# Fitting an antibody to Alba

A lone phenylalanine sits on a strand of the binding site on Alba, a DNA/RNA-binding protein from Methanoculleus marisnigri. The site also takes in a helix, the amino terminus and several charged side chains.

Target sequence: MIKDNTVFVGNKPVMNYVLAVVTQFNNGAEEVAIKARGKAISRAVDTAEIALNRFLANVDKKEIFTSTEMIDTDTGKTNVSSIEIVLTHAK

Starting antibody Fv: VH: EVQLVQSGAEVKKPGASVKVSCKASGYTFTSYYMHWVRQAPGQGLEWIGGIDPKDGKTVYRRKFQGRVTMTADTSTSTVYMELSSLRSEDTAVYYCARDIDWIGLDVWGQGTLVTVSS VL: DVQVTQSPSSLSASVGDRVTITCRSSQSDLLFILISDLSWYLHKPGKAPQLLIYEDDLRASGVPDRFSGSGSGTDFTLTISSLQPEDFATYYCMQTFKSRYTFGQGTKVEIK

Modelled complex:
Amino acid sequence: MIKDNTVFVGNKPVMNYVLAVVTQFNNGAEEVAIKARGKAISRAVDTAEIALNRFLANVDKKEIFTSTEMIDTDTGKTNVSSIEIVLTHAK
Amino acid sequence: EVQLVQSGAEVKKPGASVKVSCKASGYTFTSYYMHWVRQAPGQGLEWIGGIDPKDGKTVYRRKFQGRVTMTADTSTSTVYMELSSLRSEDTAVYYCARDIDWIGLDVWGQGTLVTVSS
Amino acid sequence: DVQVTQSPSSLSASVGDRVTITCRSSQSDLLFILISDLSWYLHKPGKAPQLLIYEDDLRASGVPDRFSGSGSGTDFTLTISSLQPEDFATYYCMQTFKSRYTFGQGTKVEIK
């Protein structure tokens, strides 16, 4: 889904993603999605947990969705795990 | 194996519309975003916009907002881009290109030349 | 509205040379600095562009290791460690931010 409040987690330091999540809520977002694939999934979980435990006081819902996606590599197609973590601001 | 095959060259007059097709094969069509990029003669690459084929939602570069429409037909694995109110500066090669999640454009169509001339 | 500028616009080089191309964004927004990504493309006349680098520094499938990306925030570099005959082409960076892409103006690498 095409949305401006999604944080795609890649290879940057985890605090970049944490601060991006926090910044989006401070700018008035009611929910922020955190997405990642493969090895970046661990960093996405860390991003959500650090944001919730250290920075966000009024986020009361965390929804986690996982799936398998097929992607193309130089050796053919491979399956990769993906995650979406949705954090929703309490009213 | 993964292919994006575009419709053929078009010649149009100013003020007309053009609709270019991009047929995907060799992968799960609804798992990837589709984008359109153009290159006018002597110019660089210019991103026009993109579509999520799963739900049909689009994003367009502001410059094209109101003149471009992108649609997807999941039954034929085909994306369309329609550009209206054509001007001579819309003369370009138009490419479709695939993207998984805003990572980058990994597979490209062969390009479609659109010529706008009176 | 992200502005993306490549340097140089063109260069001449010989086979075996080390080539460096830079890409700079004018955006100073905090989210942009924290999470925007850059990709690099090679484009030859009459052919479709080819993805070289994504997520700032990851090589795409099948891309030789002489290509490397570096940088962060607003300043990025593509390096070709030893230019090969097939590397004479135009190179584009492309910035991603908030579900939008912006290309740099391109850098033409020509044979000396």

All structures here are computed, and every verdict on binding comes from assessing those models rather than from measurement. The prefixes H: and L: mark the binder's heavy and light chains, and unprefixed residues belong to the target. Numbering is sequential along each chain. Each candidate is compared with the parent sequence, the best design up to that point.

## Candidate 1

What would you expect glutamate in place of H:Lys57 and arginine in place of L:Lys98 to do to binding strength?

Result: Probably nothing, the prediction says, and the parent sequence stays. Position H:57 only grazes Met1 and Ile2 with either charge. L:Arg98 moves against Asp4, while H:Arg98 loses its salt bridge to Asp72.

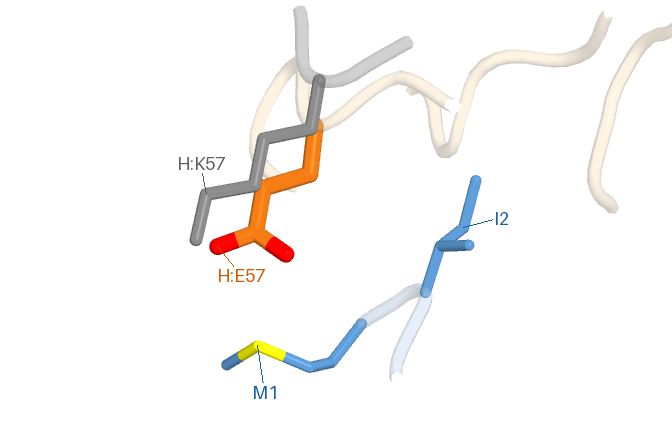
Glutamate (orange) in place of H:Lys57 (gray), with the target's Met1 and Ile2 in blue. Dashes in these pictures mark polar contacts in a single prediction; a bond that most other predictions lack is treated as absent in the text.

## Candidate 2

How do serine in place of L:Thr96 and arginine in place of L:Lys98 affect predicted binding?

Result: Positively, and both CDR-L3 replacements are kept. Position L:96 has no stable target contact before or after, and the arginine merely brushes Asp4, as lysine does, and Asn5. H:Asp101 no longer lies near the like-charged Glu69, which may help, but neither replacement can be credited alone.

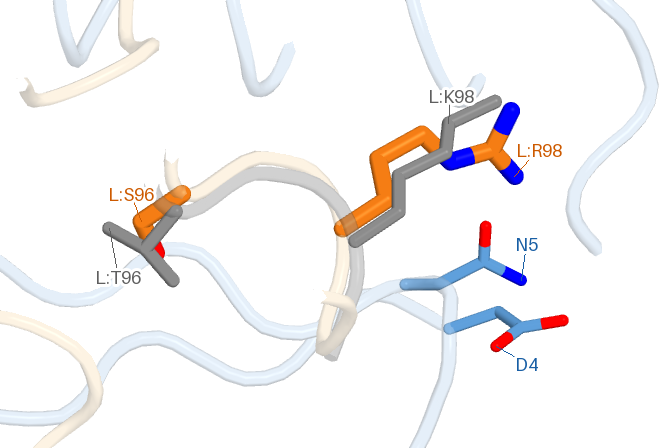
Arginine in place of L:Lys98 and serine in place of L:Thr96, with Asp4 and Asn5.

## Candidate 3

True or false: with glutamate in place of H:Lys57, leucine in place of L:Ile35 and asparagine in place of L:Asp37, binding falls below that of the parent sequence?

Result: False; it is predicted to be slightly better, and all three carry forward. H:Glu57 gains a hydrogen bond to the Ile2 backbone. In CDR-L1, leucine preserves the packing against Tyr17 and Ala20, while asparagine gives up a salt bridge to Lys12. Added helix contacts from L:Leu31 and L:Leu34 may compensate.

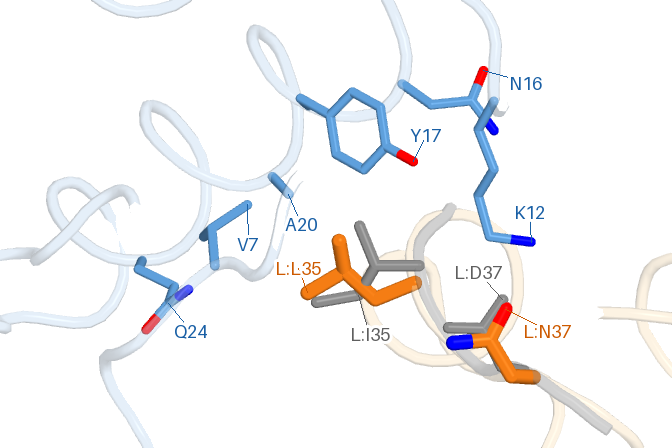
Leucine in place of L:Ile35 and asparagine in place of L:Asp37, with Lys12, Tyr17 and Ala20.

## Candidate 4

What happens to affinity with aspartate in place of H:Tyr33, glycine in place of H:Trp102 and serine in place of L:Asp29?

Result: Predicted affinity rises, making this the parent sequence. H:Asp33 keeps the tyrosine's hydrogen bond to the Met1 backbone and rests against Met1 and Ile2. Glycine forfeits the tryptophan's packing against Ile2 and Phe8, and position L:29 stays off the target. Less bulk may let the heavy-chain loops settle better, though the contacts do not clearly explain the gain.

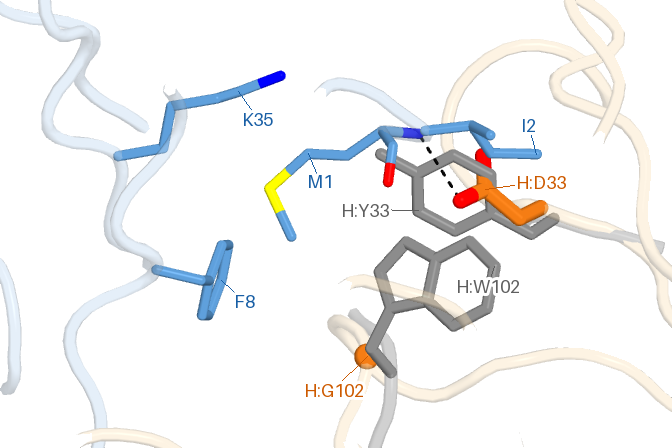
Aspartate in place of H:Tyr33 and glycine in place of H:Trp102, with Met1, Ile2 and Phe8.

## Candidate 5

Is phenylalanine in place of H:Val59 likely to hurt the interaction?

Result: Yes, slightly, in the prediction, so valine stays. This CDR-H2 valine nestles against Ile2, whereas the ring hardly touches it, and H:Asp33 loses contacts with Met1 and Ile2. The larger side chain may fit the amino terminus less well.

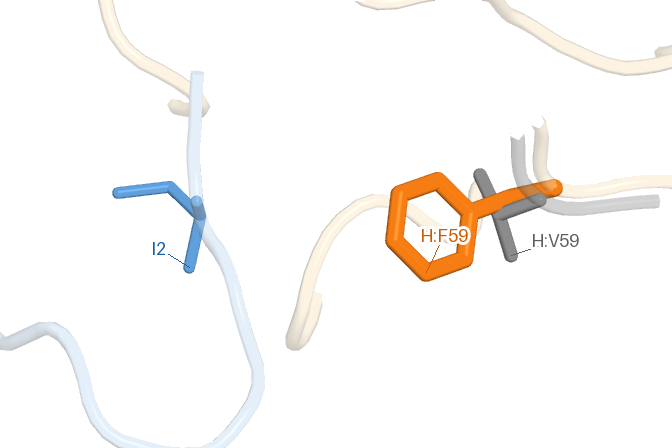
Phenylalanine in place of H:Val59, with Ile2.

## Candidate 6

What, if anything, would you expect leucine in place of L:Ile33 to do to binding?

Result: It is predicted to strengthen it slightly, and leucine is kept. Neither side chain at this CDR-L1 position touches the target consistently, so contacts do not explain the gain.

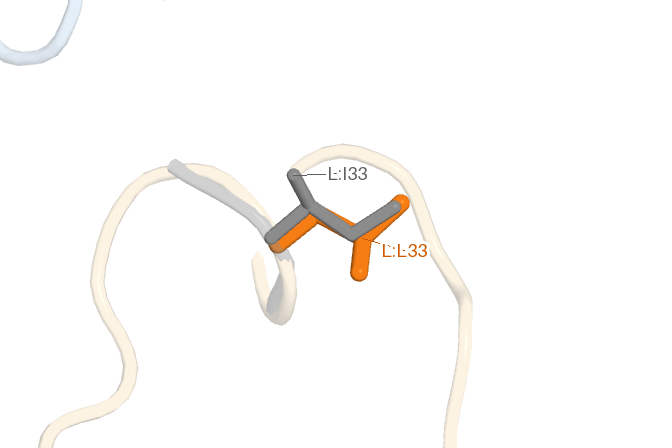
Leucine in place of L:Ile33, with no target residue near enough to draw.

## Candidate 7

What is the predicted effect on binding of tyrosine in place of L:Leu31?

Result: Negative, and strongly so; leucine stays. It lies across Ala20, Thr23 and Gln24 on the helix. Tyrosine keeps Thr23 and hydrogen-bonds to Gln24, but both it and L:Leu34 lose Ala20. A compact nonpolar side chain seems to suit this surface better than a long ring with a polar tip.

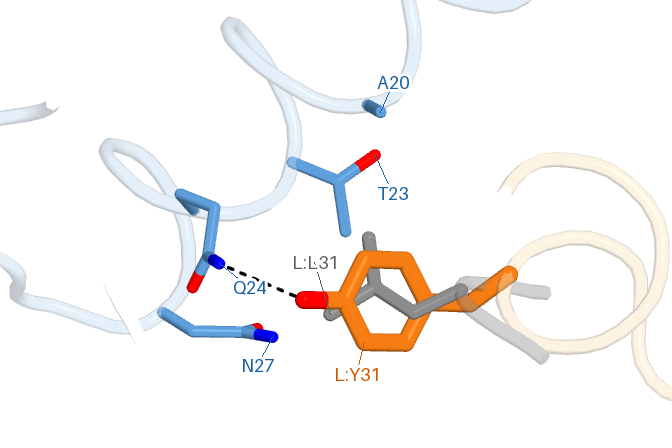
Tyrosine in place of L:Leu31, with Ala20, Thr23, Gln24 and Asn27.

## Candidate 8

True or false: with tryptophan in place of both H:Asp101 and L:Leu31, and isoleucine in place of L:Leu34, the antibody binds less well?

Result: True; predicted binding is far worse, and none is kept. In the parent sequence, the aspartate pairs with Arg37 and the leucines cover the helix. This candidate cannot be placed reliably on the target, so lost charge and excess bulk are only possible causes.

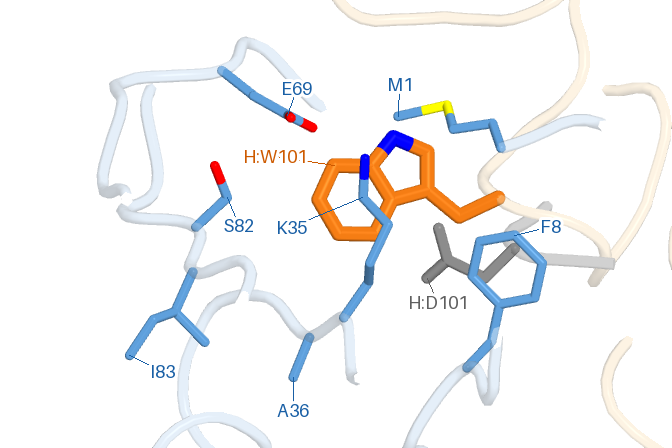
Tryptophan in place of H:Asp101, with Phe8, Lys35 and Glu69.

## Candidate 9

What happens to affinity with asparagine in place of H:Asp101?

Result: Predicted affinity falls, and CDR-H3 keeps its aspartate. Asparagine still meets Phe8, but the salt bridge and packing with Arg37 give way to a hydrogen bond. Since the side chains are similar in size, the negative charge probably matters.

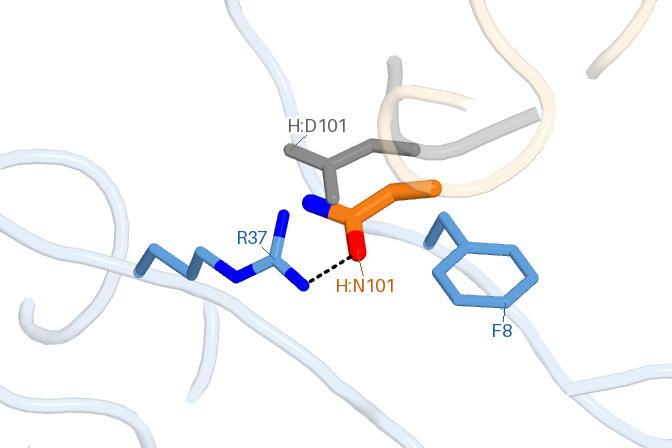
Asparagine in place of H:Asp101, with Phe8 and Arg37.

## Candidate 10

Is glutamine in place of L:Asp56 likely to hurt the interaction?

Result: No, the modelled interaction stays about the same, and the parent sequence stands. The CDR-L2 salt bridge to Lys12 shrinks to a glancing contact. That pairing seems dispensable, perhaps because its attraction barely repays the cost of shedding water.

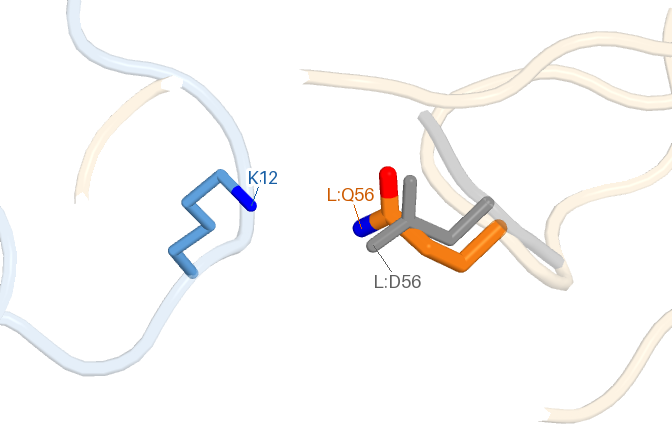
Glutamine in place of L:Asp56, with Lys12.

## Candidate 11

What would you expect valine in place of H:Glu57 to do to binding strength?

Result: Probably nothing, by the computed comparison, so glutamate stays. Both side chains only skim Ile2 and Lys3, which suggests that this CDR-H2 position offers a nonpolar group little to cover.

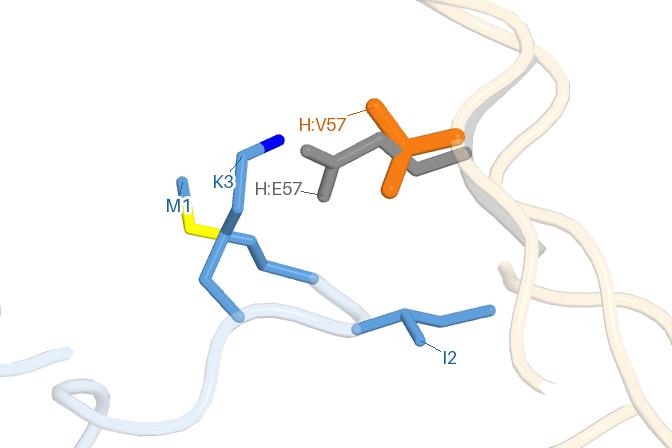
Valine in place of H:Glu57, with Met1, Ile2 and Lys3.

## Candidate 12

Briefly, what is the predicted effect on binding of tyrosine in place of H:Asp33, aspartate in place of L:Asn37 and serine in place of L:Arg98?

Result: Strongly negative, and all are dropped. Tyrosine gains contact with Met1, Ile2 and Phe8, and L:Asp37 turns a hydrogen bond to Lys12 into a salt bridge. However, serine loses the arginine's hydrogen bonds to Gln24 and the Asp4 backbone, and H:Thr28 loses those to Met70. Local gains can accompany an overall loss, and no single replacement can be blamed.

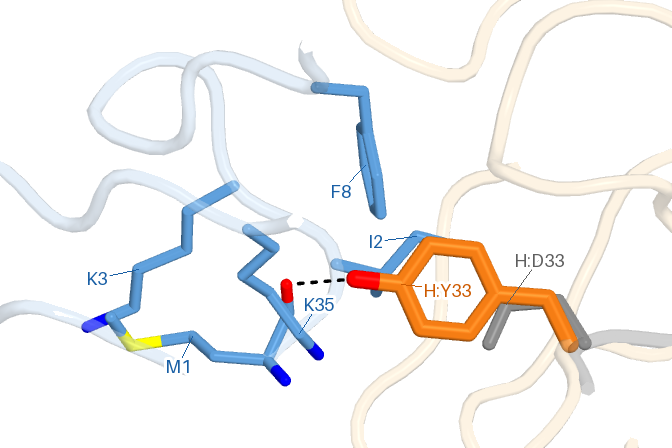
Tyrosine in place of H:Asp33, with Met1, Ile2 and Phe8.

## Candidate 13

True or false: with lysine in place of H:Thr28, tryptophan in place of L:Leu35 and threonine in place of L:Glu55, binding weakens?

Result: True; it is predicted to be far weaker, and the parent sequence stays. There, H:Thr28 bonds to the Met70 backbone, L:Leu35 sits against Ala20, and L:Glu55 hydrogen-bonds to Asn11 and Tyr17. The candidate yields no trustworthy arrangement of the complex, so the damage cannot be traced to one patch.

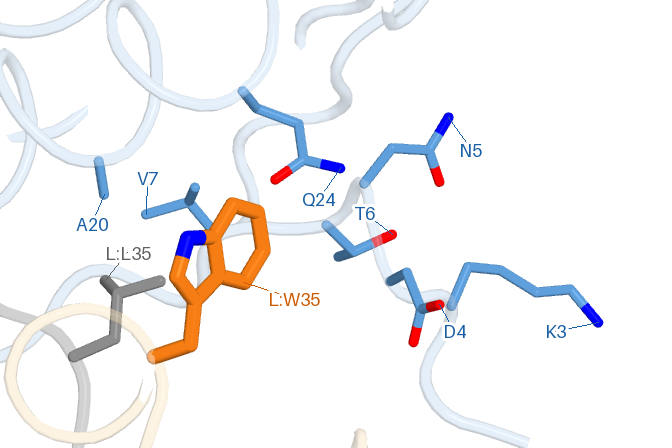
Tryptophan in place of L:Leu35, with Val7, Ala20 and Gln24.

## Candidate 14

What happens to affinity with lysine in place of H:Thr28 and tyrosine in place of L:Asp56?

Result: Computed affinity falls, and neither is kept. Lysine still touches Glu69 but loses the threonine's hydrogen bonds to the Met70 backbone. Tyrosine trades the Lys12 salt bridge for a hydrogen bond and packing. Looser pairing between CDR-H1 and the target strand is a plausible cause, though the tyrosine may contribute.

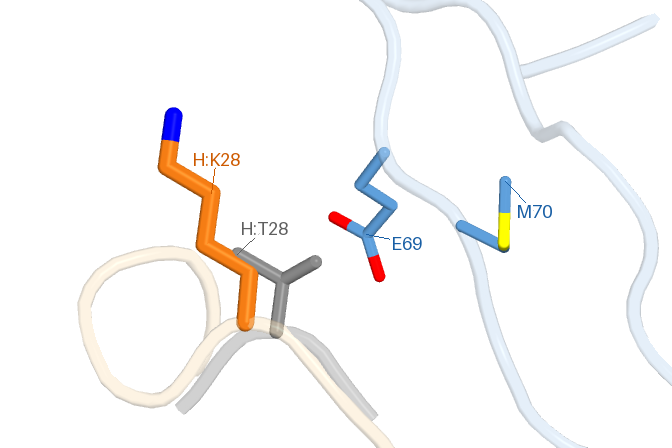
Lysine in place of H:Thr28, with Glu69 and Met70.

## Candidate 15

Is lysine in place of L:Arg98 likely to hurt the interaction?

Result: No, it is expected to stay about the same, and arginine remains. Lysine keeps the hydrogen bond to the Asp4 backbone but loses the packing there and the bond to Gln24. Either long, positive side chain appears adequate.

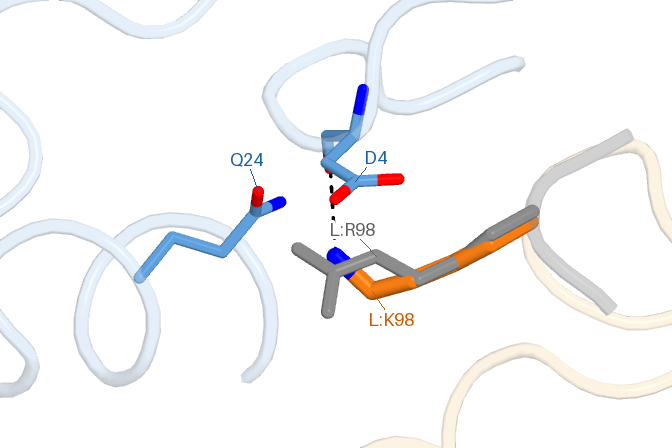
Lysine in place of L:Arg98, with Asp4 and Gln24.

## Candidate 16

What would you expect methionine in place of H:Ile103 to do to binding?

Result: Strengthen it, according to the prediction, and methionine joins the parent sequence. Isoleucine at this CDR-H3 position makes no lasting target contact, whereas methionine lies against Phe8 and Gly10. Its longer, flexible side chain probably reaches surface that the branched one cannot. L:Leu35 also gains contact with Val7.

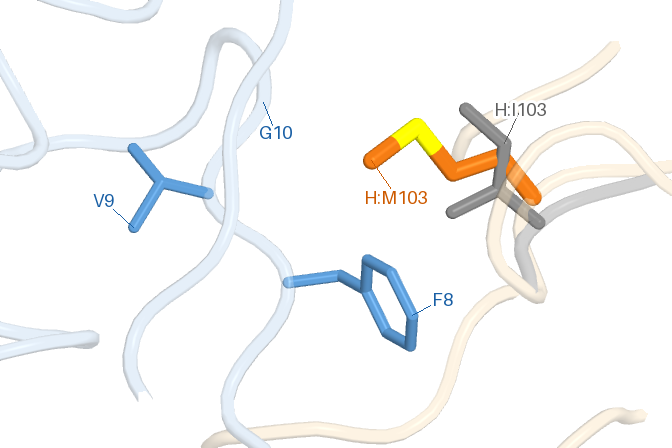
Methionine in place of H:Ile103, with Phe8, Val9 and Gly10.

## Candidate 17

What is the predicted effect on binding of lysine in place of H:Glu57?

Result: Neutral, so glutamate stays. It grazes Ile2 and Lys3, while lysine grazes only Ile2. Acidic, basic and nonpolar residues fare alike here, as befits the rim of an interface. The backbone pairing of H:Thr28 with Met70 also lapses, apparently without cost.

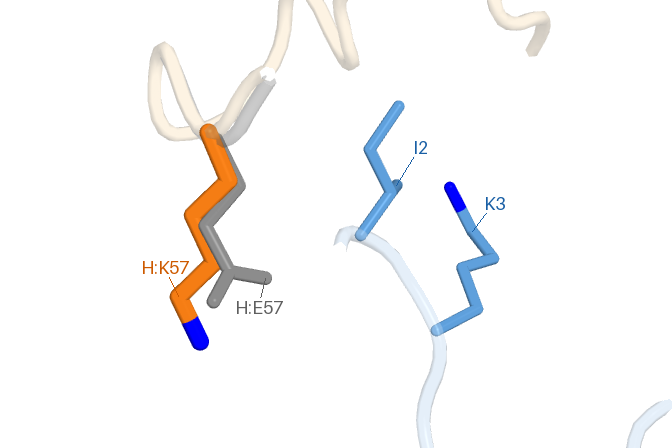
Lysine in place of H:Glu57, with Ile2 and Lys3.

## Candidate 18

True or false: with tyrosine in place of H:Thr28, leucine in place of H:Val59 and glutamate in place of H:Asp101, the antibody binds less well?

Result: True; modelled binding is far worse, and none carries forward. Tyrosine lies along Thr68, Glu69 and Met70 without the threonine's hydrogen bonds, while leucine preserves contact with Ile2. Glutamate keeps the Arg37 salt bridge but brings its charge near Glu69. Repulsion and lost strand pairing may both contribute.

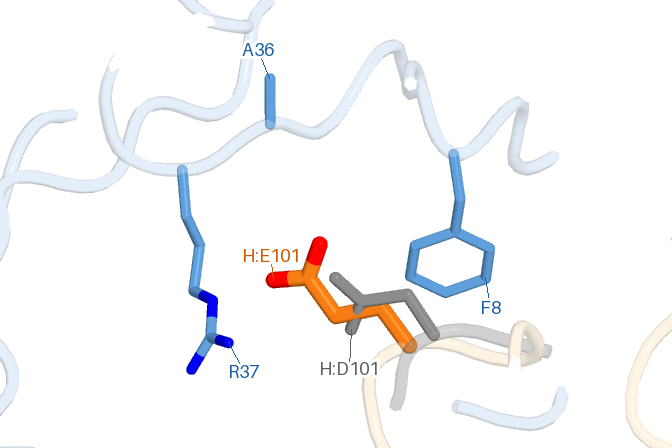
Glutamate in place of H:Asp101, with Phe8, Ala36 and Arg37.

## Candidate 19

What happens to affinity with glutamine in place of L:Asp56, now that H:Met103 is present?

Result: Predicted affinity holds steady, and aspartate stays. Glutamine again gives up the salt bridge and scarcely meets Lys12, supporting the inference that this charge pair adds little.

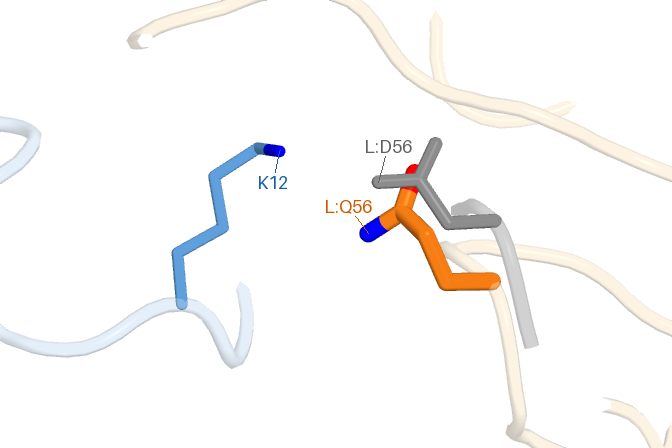
Glutamine in place of L:Asp56, with Lys12.

## What Alba wants from a binder

Candidate 16 is the best overall, with a confidently modelled interface and far better predicted binding than the start.

Final sequence: VH: EVQLVQSGAEVKKPGASVKVSCKASGYTFTSYDMHWVRQAPGQGLEWIGGIDPKDGETVYRRKFQGRVTMTADTSTSTVYMELSSLRSEDTAVYYCARDIDGMGLDVWGQGTLVTVSS VL: DVQVTQSPSSLSASVGDRVTITCRSSQSSLLFLLLSNLSWYLHKPGKAPQLLIYEDDLRASGVPDRFSGSGSGTDFTLTISSLQPEDFATYYCMQSFRSRYTFGQGTKVEIK

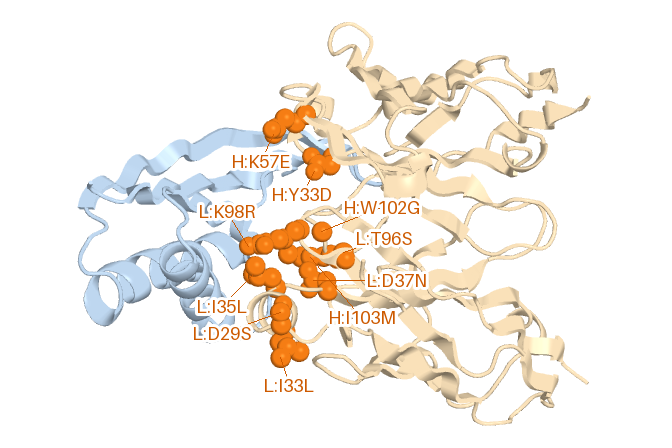
The final complex, with the target pale blue, the binder pale orange and side chains that differ from the start as orange spheres.

Around Phe8 and Arg37, the predictions favor a short acid at H:101 for the salt bridge and a flexible, nonpolar methionine at H:103. On the helix around Ala20, they favor compact aliphatic side chains, most clearly leucine at L:31, with leucines at L:34 and L:35 alongside. Valine at H:59 suits Ile2 slightly better than phenylalanine does.

The favored design also has H:Thr28 bonding to the Met70 backbone, L:Glu55 bonding to Asn11 and Tyr17, and small residues at H:33 and H:102, although the evidence for these comes only from combined replacements. There is more freedom at H:57, at L:56 (aspartate or glutamine) and at L:98 (arginine or lysine).

The predictions argue against neutralizing H:Asp101 or putting an aromatic ring at L:31. More tentatively, they disfavor lengthening the acid at H:101 toward Glu69 and adding bulk at H:28 or L:35.